Nanobody mutations against a Lachnospiraceae helix-turn-helix protein

The binder covers a mostly helical surface of the helix-turn-helix type 11 domain-containing protein from Lachnospiraceae, where hydrophobic side chains lie among glutamates and lysines. It is a nanobody (VHH) of 112 residues. None of these designs was made or tested, so all structures and binding effects are computed predictions.

Target sequence, possibly one domain of the protein: MNGLNNCTYIEQVRGYPYMSVKQVAKEMDCSTRTVFSRIQGIKSEVKKGRYNDYAVLESDRSPRVNFYVYIDYEKYWKLLEDKNQRKYVPTFRPDQIAKICGFRQKLVTMEE

Starting binder sequence: EVQLVESGGGLVQAGGSLRLSCVASGITVRSSLLAWYRQPPGNERDWVATIFKKFINYADSVKGRFTVSRDNAKNTLYLQMNSLEPEDTATYYCWDDTNRIWGQGTLVTVSS

Predicted starting complex, target first:
């Protein structure tokens, strides 16, 4: 399939829930100020290529963020800010983030 | 430096209960992706439970019997194990998924 990796990545990201700042703050038990700060970091990572352009959706003055992108950034933001540790941070894997959120993944034990 | 120290293992009769502790340093338990794994004698490590913020997930084999919790003031992760069975005999490990650090483990033996 031509363009499979880009198309598949975009569909995986767009298929996950988008949340307002208030919704994320409630789910993460933190302030909206923290969520805004994280979203600014996520936008920086979009520019650096970690996330695609659909990671944050701007609407009026209130952004919406893909929640699995938010969880990935919350997991790794300290390492991503560290020039020496950044290279060891795994690429964004929505399937692995789904496991964190309670969506079961089939374990593949077959080789090849 | 990240360090995880498990405690609370021991010998317990089938049907009994035990609470394991994992004291963390170098990370904040409140905001870290942490997990419990167990390694039965002669076997590989099996996932038991994961906690990240409000998201808590369990392996099917322990669901309803084990409960993960944390005390943020003590920076400690807990595993409450109820209705223990001989098949729960294993060394239990605390795991920091972001930094990929294991604790030393604590042995739980469930006698019939």
């Amino acid at each position: 399939m031509n363009g499979l990796n880009n198309c598949t990545y975009i569909e995986q990201v767009r298929g996950y829930p988008y949340m307002s700042v208030k919704q994320v703050a409630k789910e993460m038990d933190c302030s909206t100020r923290t969520v805004f700060s994280r979203i600014q970091g996520i936008k920086s990572e979009v520019k650096k290529g970690r996330y695609n352009d659909y990671a944050v959706l701007e609407s009026d003055r209130s952004p919406r963020v893909n929640f699995y992108v938010y969880i990935d950034y919350e997991k790794y933001w300290k390492l991503l800010e560290d020039k020496n540790q950044r290279k060891y941070v795994p690429t964004f894997r929505p399937d692995q983030i789904a496991k964190i959120c309670g969506f079961r993944q089939k374990l593949v034990t077959m080789e090849e | 430096e990240v360090q995880l120290v498990e405690s609370g293992g021991g010998l317990v009769q089938a049907g009994g209960s035990l609470r394991l502790s994992c004291v963390a340093s170098g990370i904040t338990v409140r905001s870290s992706l942490l997990a419990w794994y167990r390694q039965p004698p002669g076997n590989e490590r099996d996932w038991v439970a994961t906690i990240f913020k409000k998201f808590i997930n369990y392996a099917d084999s322990v669901k309803g019997r084990f409960t993960v919790s944390r005390d943020n003031a003590k920076n400690t992760l807990y595993l409450q194990m109820n209705s223990l069975e001989p098949e729960d005999t294993a060394t239990y490990y605390c795991w920091d998924d972001t930094n990929r650090i294991w604790g030393q483990g604590t042995l739980v033996t469930v006698s019939s």

Numbering runs sequentially along each chain, without an antibody scheme. The starting design uses all its binding loops, or CDRs. In CDR1, Leu33 rests against target Lys75 and Ile100. In CDR2, Phe52 meets target Ile71 and Glu74, Phe55 meets target Phe67 and Cys101, and Asn57 hydrogen-bonds to the backbone of target Ile100. Lys53 and Lys54 of that loop form salt bridges with target Glu74 and Glu27, respectively. In CDR3, Asp97 and Thr98 lie against target Lys75.

Every mutation is in the binder. Each variant is built from and compared with the best design so far, initially the starting design.

1. How do Phe52 to Pro and Asp97 to Asn together rate for binding? Prediction: Harmful, most likely. Proline removes the aromatic ring that lies against target Ile71 and Glu74 and restricts the CDR2 backbone. Asparagine keeps roughly the shape of Asp97 but lacks the charge for its salt bridge with target Lys75. Either loss could matter, and the variant cannot be placed reliably on the target, so its new contacts are unknown.

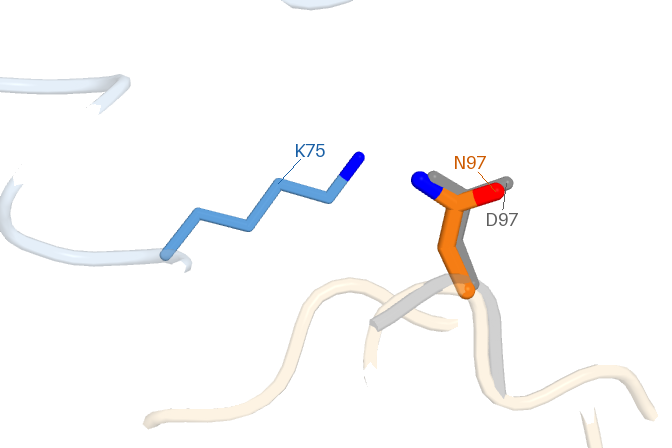
Asp97 to Asn near target Lys75, with the variant laid onto the earlier pose, the old side chain gray, the new one orange and the target blue. Dashes in these pictures mark polar contacts in a single prediction; some don't hold up in repeat predictions, and the text doesn't count them.

2. Should I prioritize Phe52 to Tyr with Lys54 to Tyr when choosing binders to make? Prediction: No, expected binding falls. Tyrosine at 52 adds a hydroxyl that may be costly to bury near target Ile71, while tyrosine at 54 gives up the charge that pairs with target Glu27. With no dependable model of this complex, neither CDR2 mutation can be singled out.

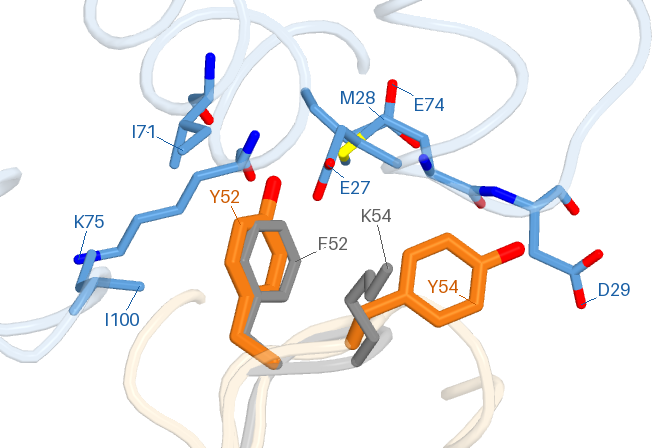
Phe52 to Tyr and Lys54 to Tyr, overlaid on the earlier pose near target Glu27, Ile71 and Glu74.

3. If Thr98 to Ala goes into the binder, is the complex more or less stable? Prediction: Less stable. Thr98 in CDR3 sits against target Lys75, Tyr76 and Leu79. The variant's position is uncertain, but alanine's lone methyl group probably fills less of that space than branched threonine does.

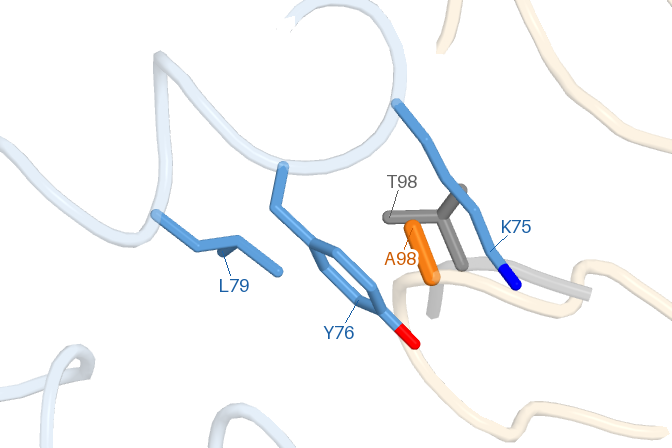
Thr98 to Ala beside target Lys75, Tyr76 and Leu79.

4. Good or bad for binding: Tyr58 to Phe with Asp97 to Val? Prediction: Bad. Tyr58 in CDR2 has no lasting contact with the target, whereas Asp97 makes a salt bridge to target Lys75 that valine cannot. The lost charge is the likelier cause, although no clear bound structure emerges and an indirect effect from position 58 remains possible.

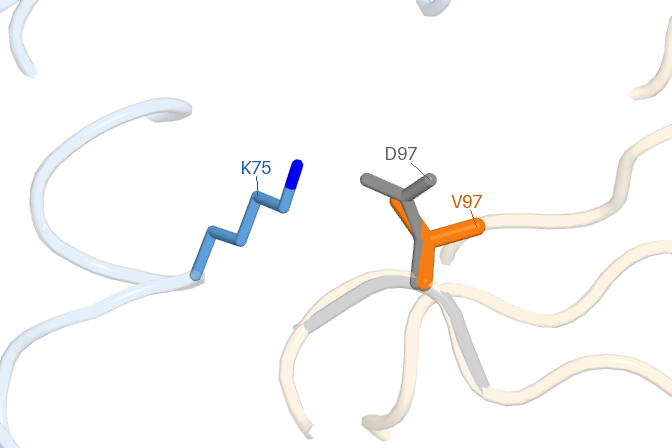
Asp97 to Val, superimposed on the earlier pose beside target Lys75.

5. Would I regret ordering Phe52 to Ser with Thr98 to Ile? Prediction: Probably, as modelled binding gets worse. Small, polar serine can hardly replace a ring lying against target Ile71 and Glu74. Isoleucine keeps threonine's branching and adds hydrocarbon at the position facing target Tyr76 and Leu79. The new contacts are unresolved, and the pair's result does not reveal what each mutation does alone.

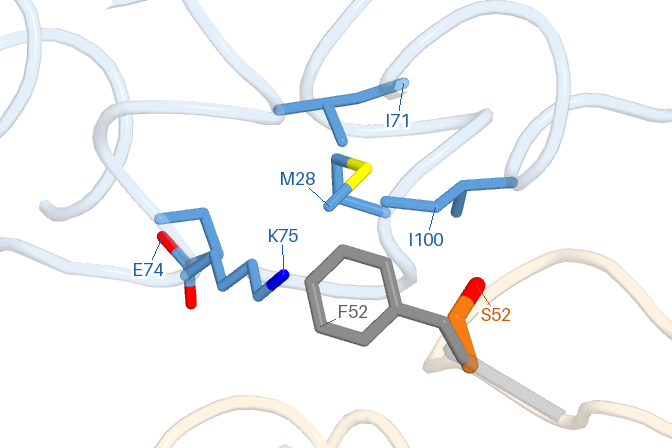
Phe52 to Ser, laid onto the earlier pose among target Ile71, Glu74 and Lys75.

6. Is the binder worse after Thr98 to Arg than the best design so far? Prediction: Yes, it is expected to bind worse. A long, positive side chain replaces a compact one next to target Lys75, Tyr76 and Leu79. Crowding or repulsion from that lysine would be plausible, though the modelled complex is too uncertain to show either.

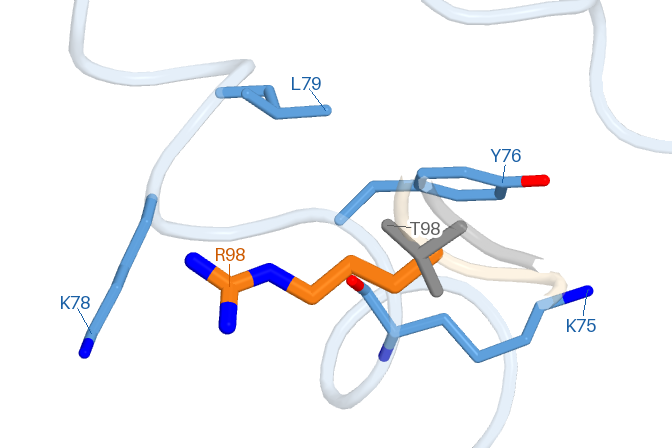
Thr98 to Arg with target Lys75, Tyr76, Lys78 and Leu79.

7. How does Phe52 to Gln rate as a change to binding? Prediction: Most likely harmful. Glutamine is flexible and polar where phenylalanine offers a flat, nonpolar face to target Ile71 and Glu74. No reliable placement is found, but because this mutation comes alone, it suggests that the ring itself contributes.

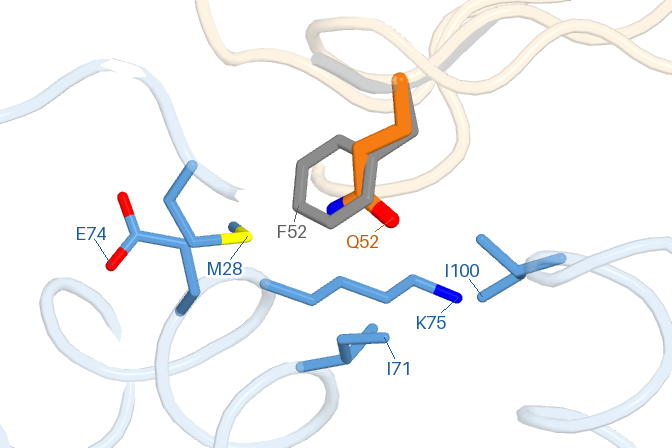
Phe52 to Gln, overlaid on the earlier pose near target Met28, Ile71 and Glu74.

8. Does Arg30 to Ser deserve priority among binders to make? Prediction: Not particularly, since computed binding is about unchanged. Arg30 in CDR1 only grazes target Asp29, and serine makes no persistent contact. Opposite charges that meet so loosely seem to add little. The starting design remains the best design so far.

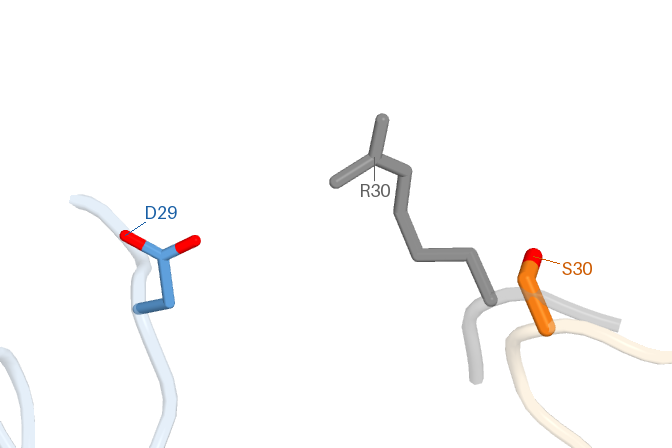
Arg30 to Ser near target Asp29.

9. With Phe52 to Ala and Phe55 to Leu, would the complex be more or less stable? Prediction: Less stable. Alanine removes most of the side chain facing target Ile71 and Glu74. Leucine stays hydrophobic but lacks the flat ring that meets target Phe67 and Cys101. Reduced CDR2 packing is a reasonable inference, without a trustworthy structure to confirm it.

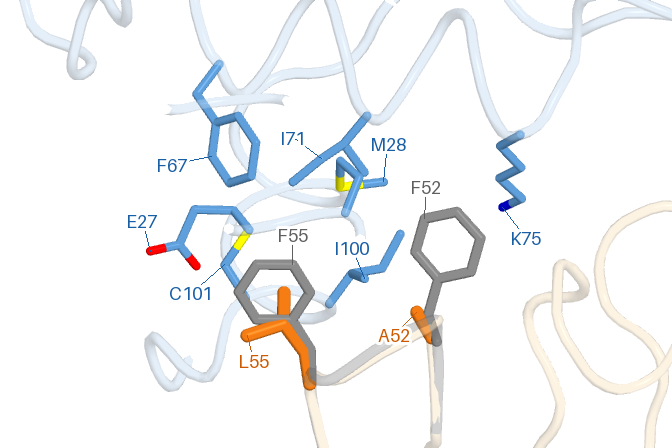
Phe52 to Ala and Phe55 to Leu, set onto the earlier pose by target Phe67, Ile71 and Cys101.

10. Is Ser32 to Tyr good or bad for binding? Prediction: Good. Ser32 in CDR1 has no consistent partner, and tyrosine only brushes target Lys78. Meanwhile, binder Phe52 gains contact with target Lys75 and binder Thr98 loses it. The light touch hardly explains the gain, though the larger side chain may shift how the loops sit. Tyr32 is carried forward in the best design so far.

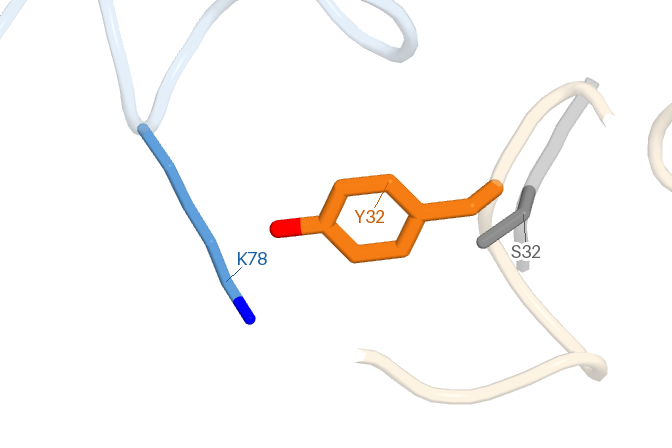
Ser32 to Tyr beside target Lys78.

11. Is Leu33 to Phe with Phe55 to Val an order I would regret? Prediction: Probably, because expected binding gets far worse. A rigid ring may crowd the place where Leu33 meets target Lys75 and Ile100, while valine may fall short of target Phe67 and Cys101. Both positions stay hydrophobic, which points to size and shape, although the variant's contacts cannot be established.

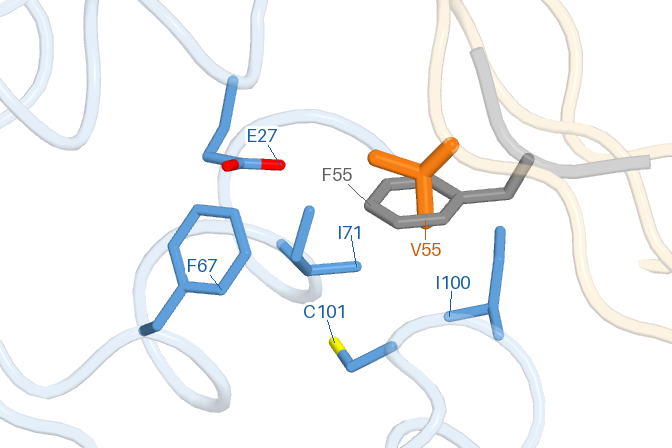
Phe55 to Val with target Phe67, Ile71, Ile100 and Cys101.

12. Do Tyr32 to Gln and Thr98 to Arg make a worse binder than the best design so far? Prediction: Yes, modelled binding is far worse. The variant gives up the helpful tyrosine near target Lys78 and again puts arginine at the position facing target Tyr76 and Leu79. Its binding arrangement is unclear, but the earlier single mutations suggest that both changes could contribute.

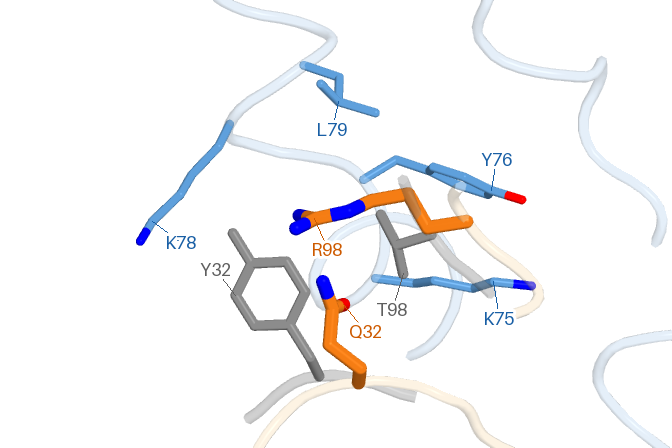
Tyr32 to Gln and Thr98 to Arg near target Lys75, Tyr76, Lys78 and Leu79.

13. How would Phe52 to Trp with Thr98 to Gln rate for binding? Prediction: Very harmful, most likely. Phe52 now nestles among target Ile71, Glu74, Lys75 and Ile100, where tryptophan may be too bulky. Glutamine brings a longer polar side chain toward target Tyr76 and Leu79. Neither possible mismatch can be checked, as the variant has no well-defined placement.

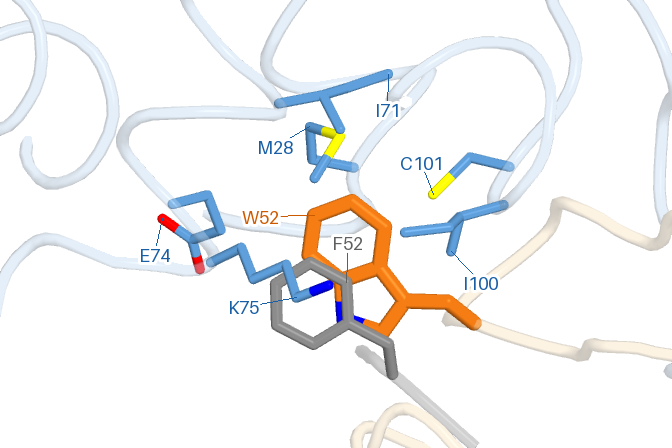
Phe52 to Trp among target Ile71, Glu74, Lys75 and Ile100.

14. Should I put Phe52 to Thr with Phe55 to Ile high on my list to make? Prediction: No, computed binding falls sharply. Both CDR2 rings give way to smaller side chains that branch near the backbone. These probably cover the hydrophobic surface around target Phe67, Ile71 and Ile100 poorly, though where they would sit is uncertain.

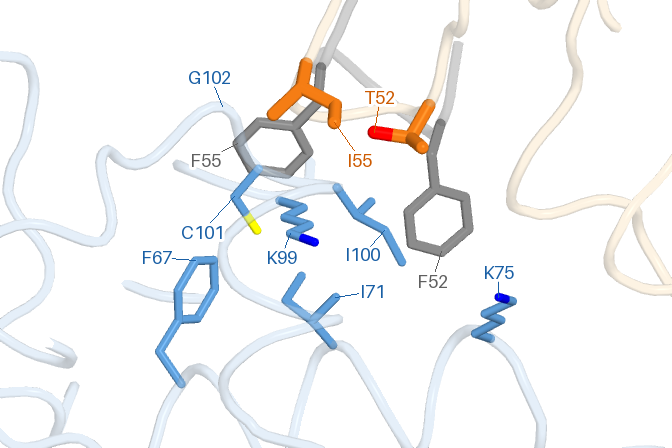
Phe52 to Thr and Phe55 to Ile, superimposed on the earlier pose near target Phe67, Ile71 and Ile100.

15. If Leu33 to Gln and Thr98 to Ile go in, is the complex more or less stable? Prediction: More stable. Gln33 keeps leucine's contacts with target Lys75 and Ile100 and adds a hydrogen bond to that lysine. Ile98 keeps threonine's contacts with target Tyr76 and Leu79 and also reaches Lys75, while binder Phe55 gains contact with target Ile100. Lysine has a hydrocarbon stem and a charged tip, so nonpolar packing and an amide partner may both suit it. Neither mutation can take sole credit, but the result hints that Ser52 is the liability in variant 5, which also contains Ile98. Both mutations join Tyr32 in the best design so far.

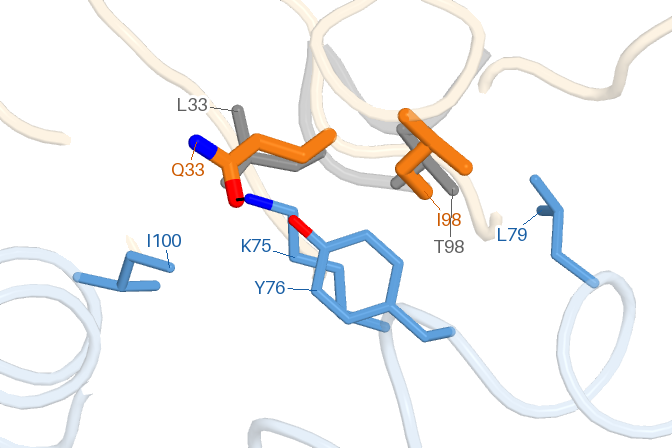
Leu33 to Gln and Thr98 to Ile with target Lys75, Tyr76, Leu79 and Ile100.

16. Good or bad for binding: Ser31 to Asp with Asn99 to Leu? Prediction: Good. Ser31 in CDR1 only skims target Lys78, whereas aspartate forms a salt bridge with it. Asn99 in CDR3 scarcely reaches target Leu79, whereas leucine settles against it. Each glancing contact becomes a chemically matched one, which probably explains the gain, though their shares are unknown. Both mutations are kept.

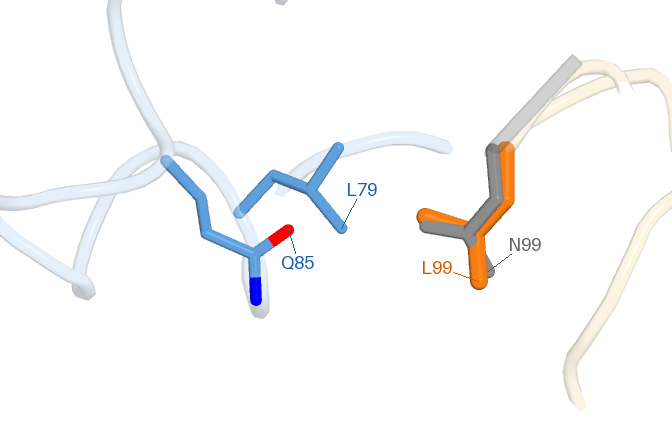
Asn99 to Leu near target Leu79 and Gln85.

The best design overall is variant 16, which carries Ser31 to Asp, Ser32 to Tyr, Leu33 to Gln, Thr98 to Ile and Asn99 to Leu. It is predicted to bind far better than the starting design, with moderate confidence in the modelled interface.

Final binder sequence: EVQLVESGGGLVQAGGSLRLSCVASGITVRDYQLAWYRQPPGNERDWVATIFKKFINYADSVKGRFTVSRDNAKNTLYLQMNSLEPEDTATYYCWDDILRIWGQGTLVTVSS

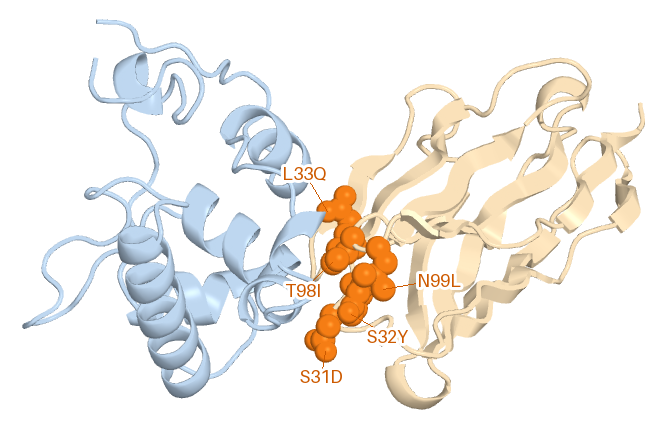
The whole final complex, with the target pale blue, the binder pale orange and side chains that differ from the start as orange spheres.

What does this target want from a binder? The predictions favor a hydrophobic center, with binder Phe52 and Phe55 over target Ile71 and Ile100, and Phe55 also reaching target Met28, Phe67 and Cys101. Every variant that replaces either ring fares worse, although only Phe52 to Gln is tried alone. In CDR3, they favor aliphatic side chains, with Ile98 against target Tyr76 and Leu79 and binder Leu99 sharing Leu79.

Around that packing, the favored design meets the target's charges with polar partners: Asp31 for target Lys78, Gln33 and Asp97 for target Lys75, and Lys53 for target Glu74. Binder Asn57 hydrogen-bonds to target Arg104 and the backbone of target Lys99 and Ile100. Lys53 and Asn57 are never varied, so their value is inferred from contacts alone. Tyrosine at binder position 32 improves predicted binding for reasons the contacts leave unclear.

The predictions argue against alanine or arginine at binder position 98 and against replacing Phe52. More tentatively, since these changes come only in pairs, they also argue against shrinking Phe55, putting phenylalanine at 33 or removing the charge of Asp97.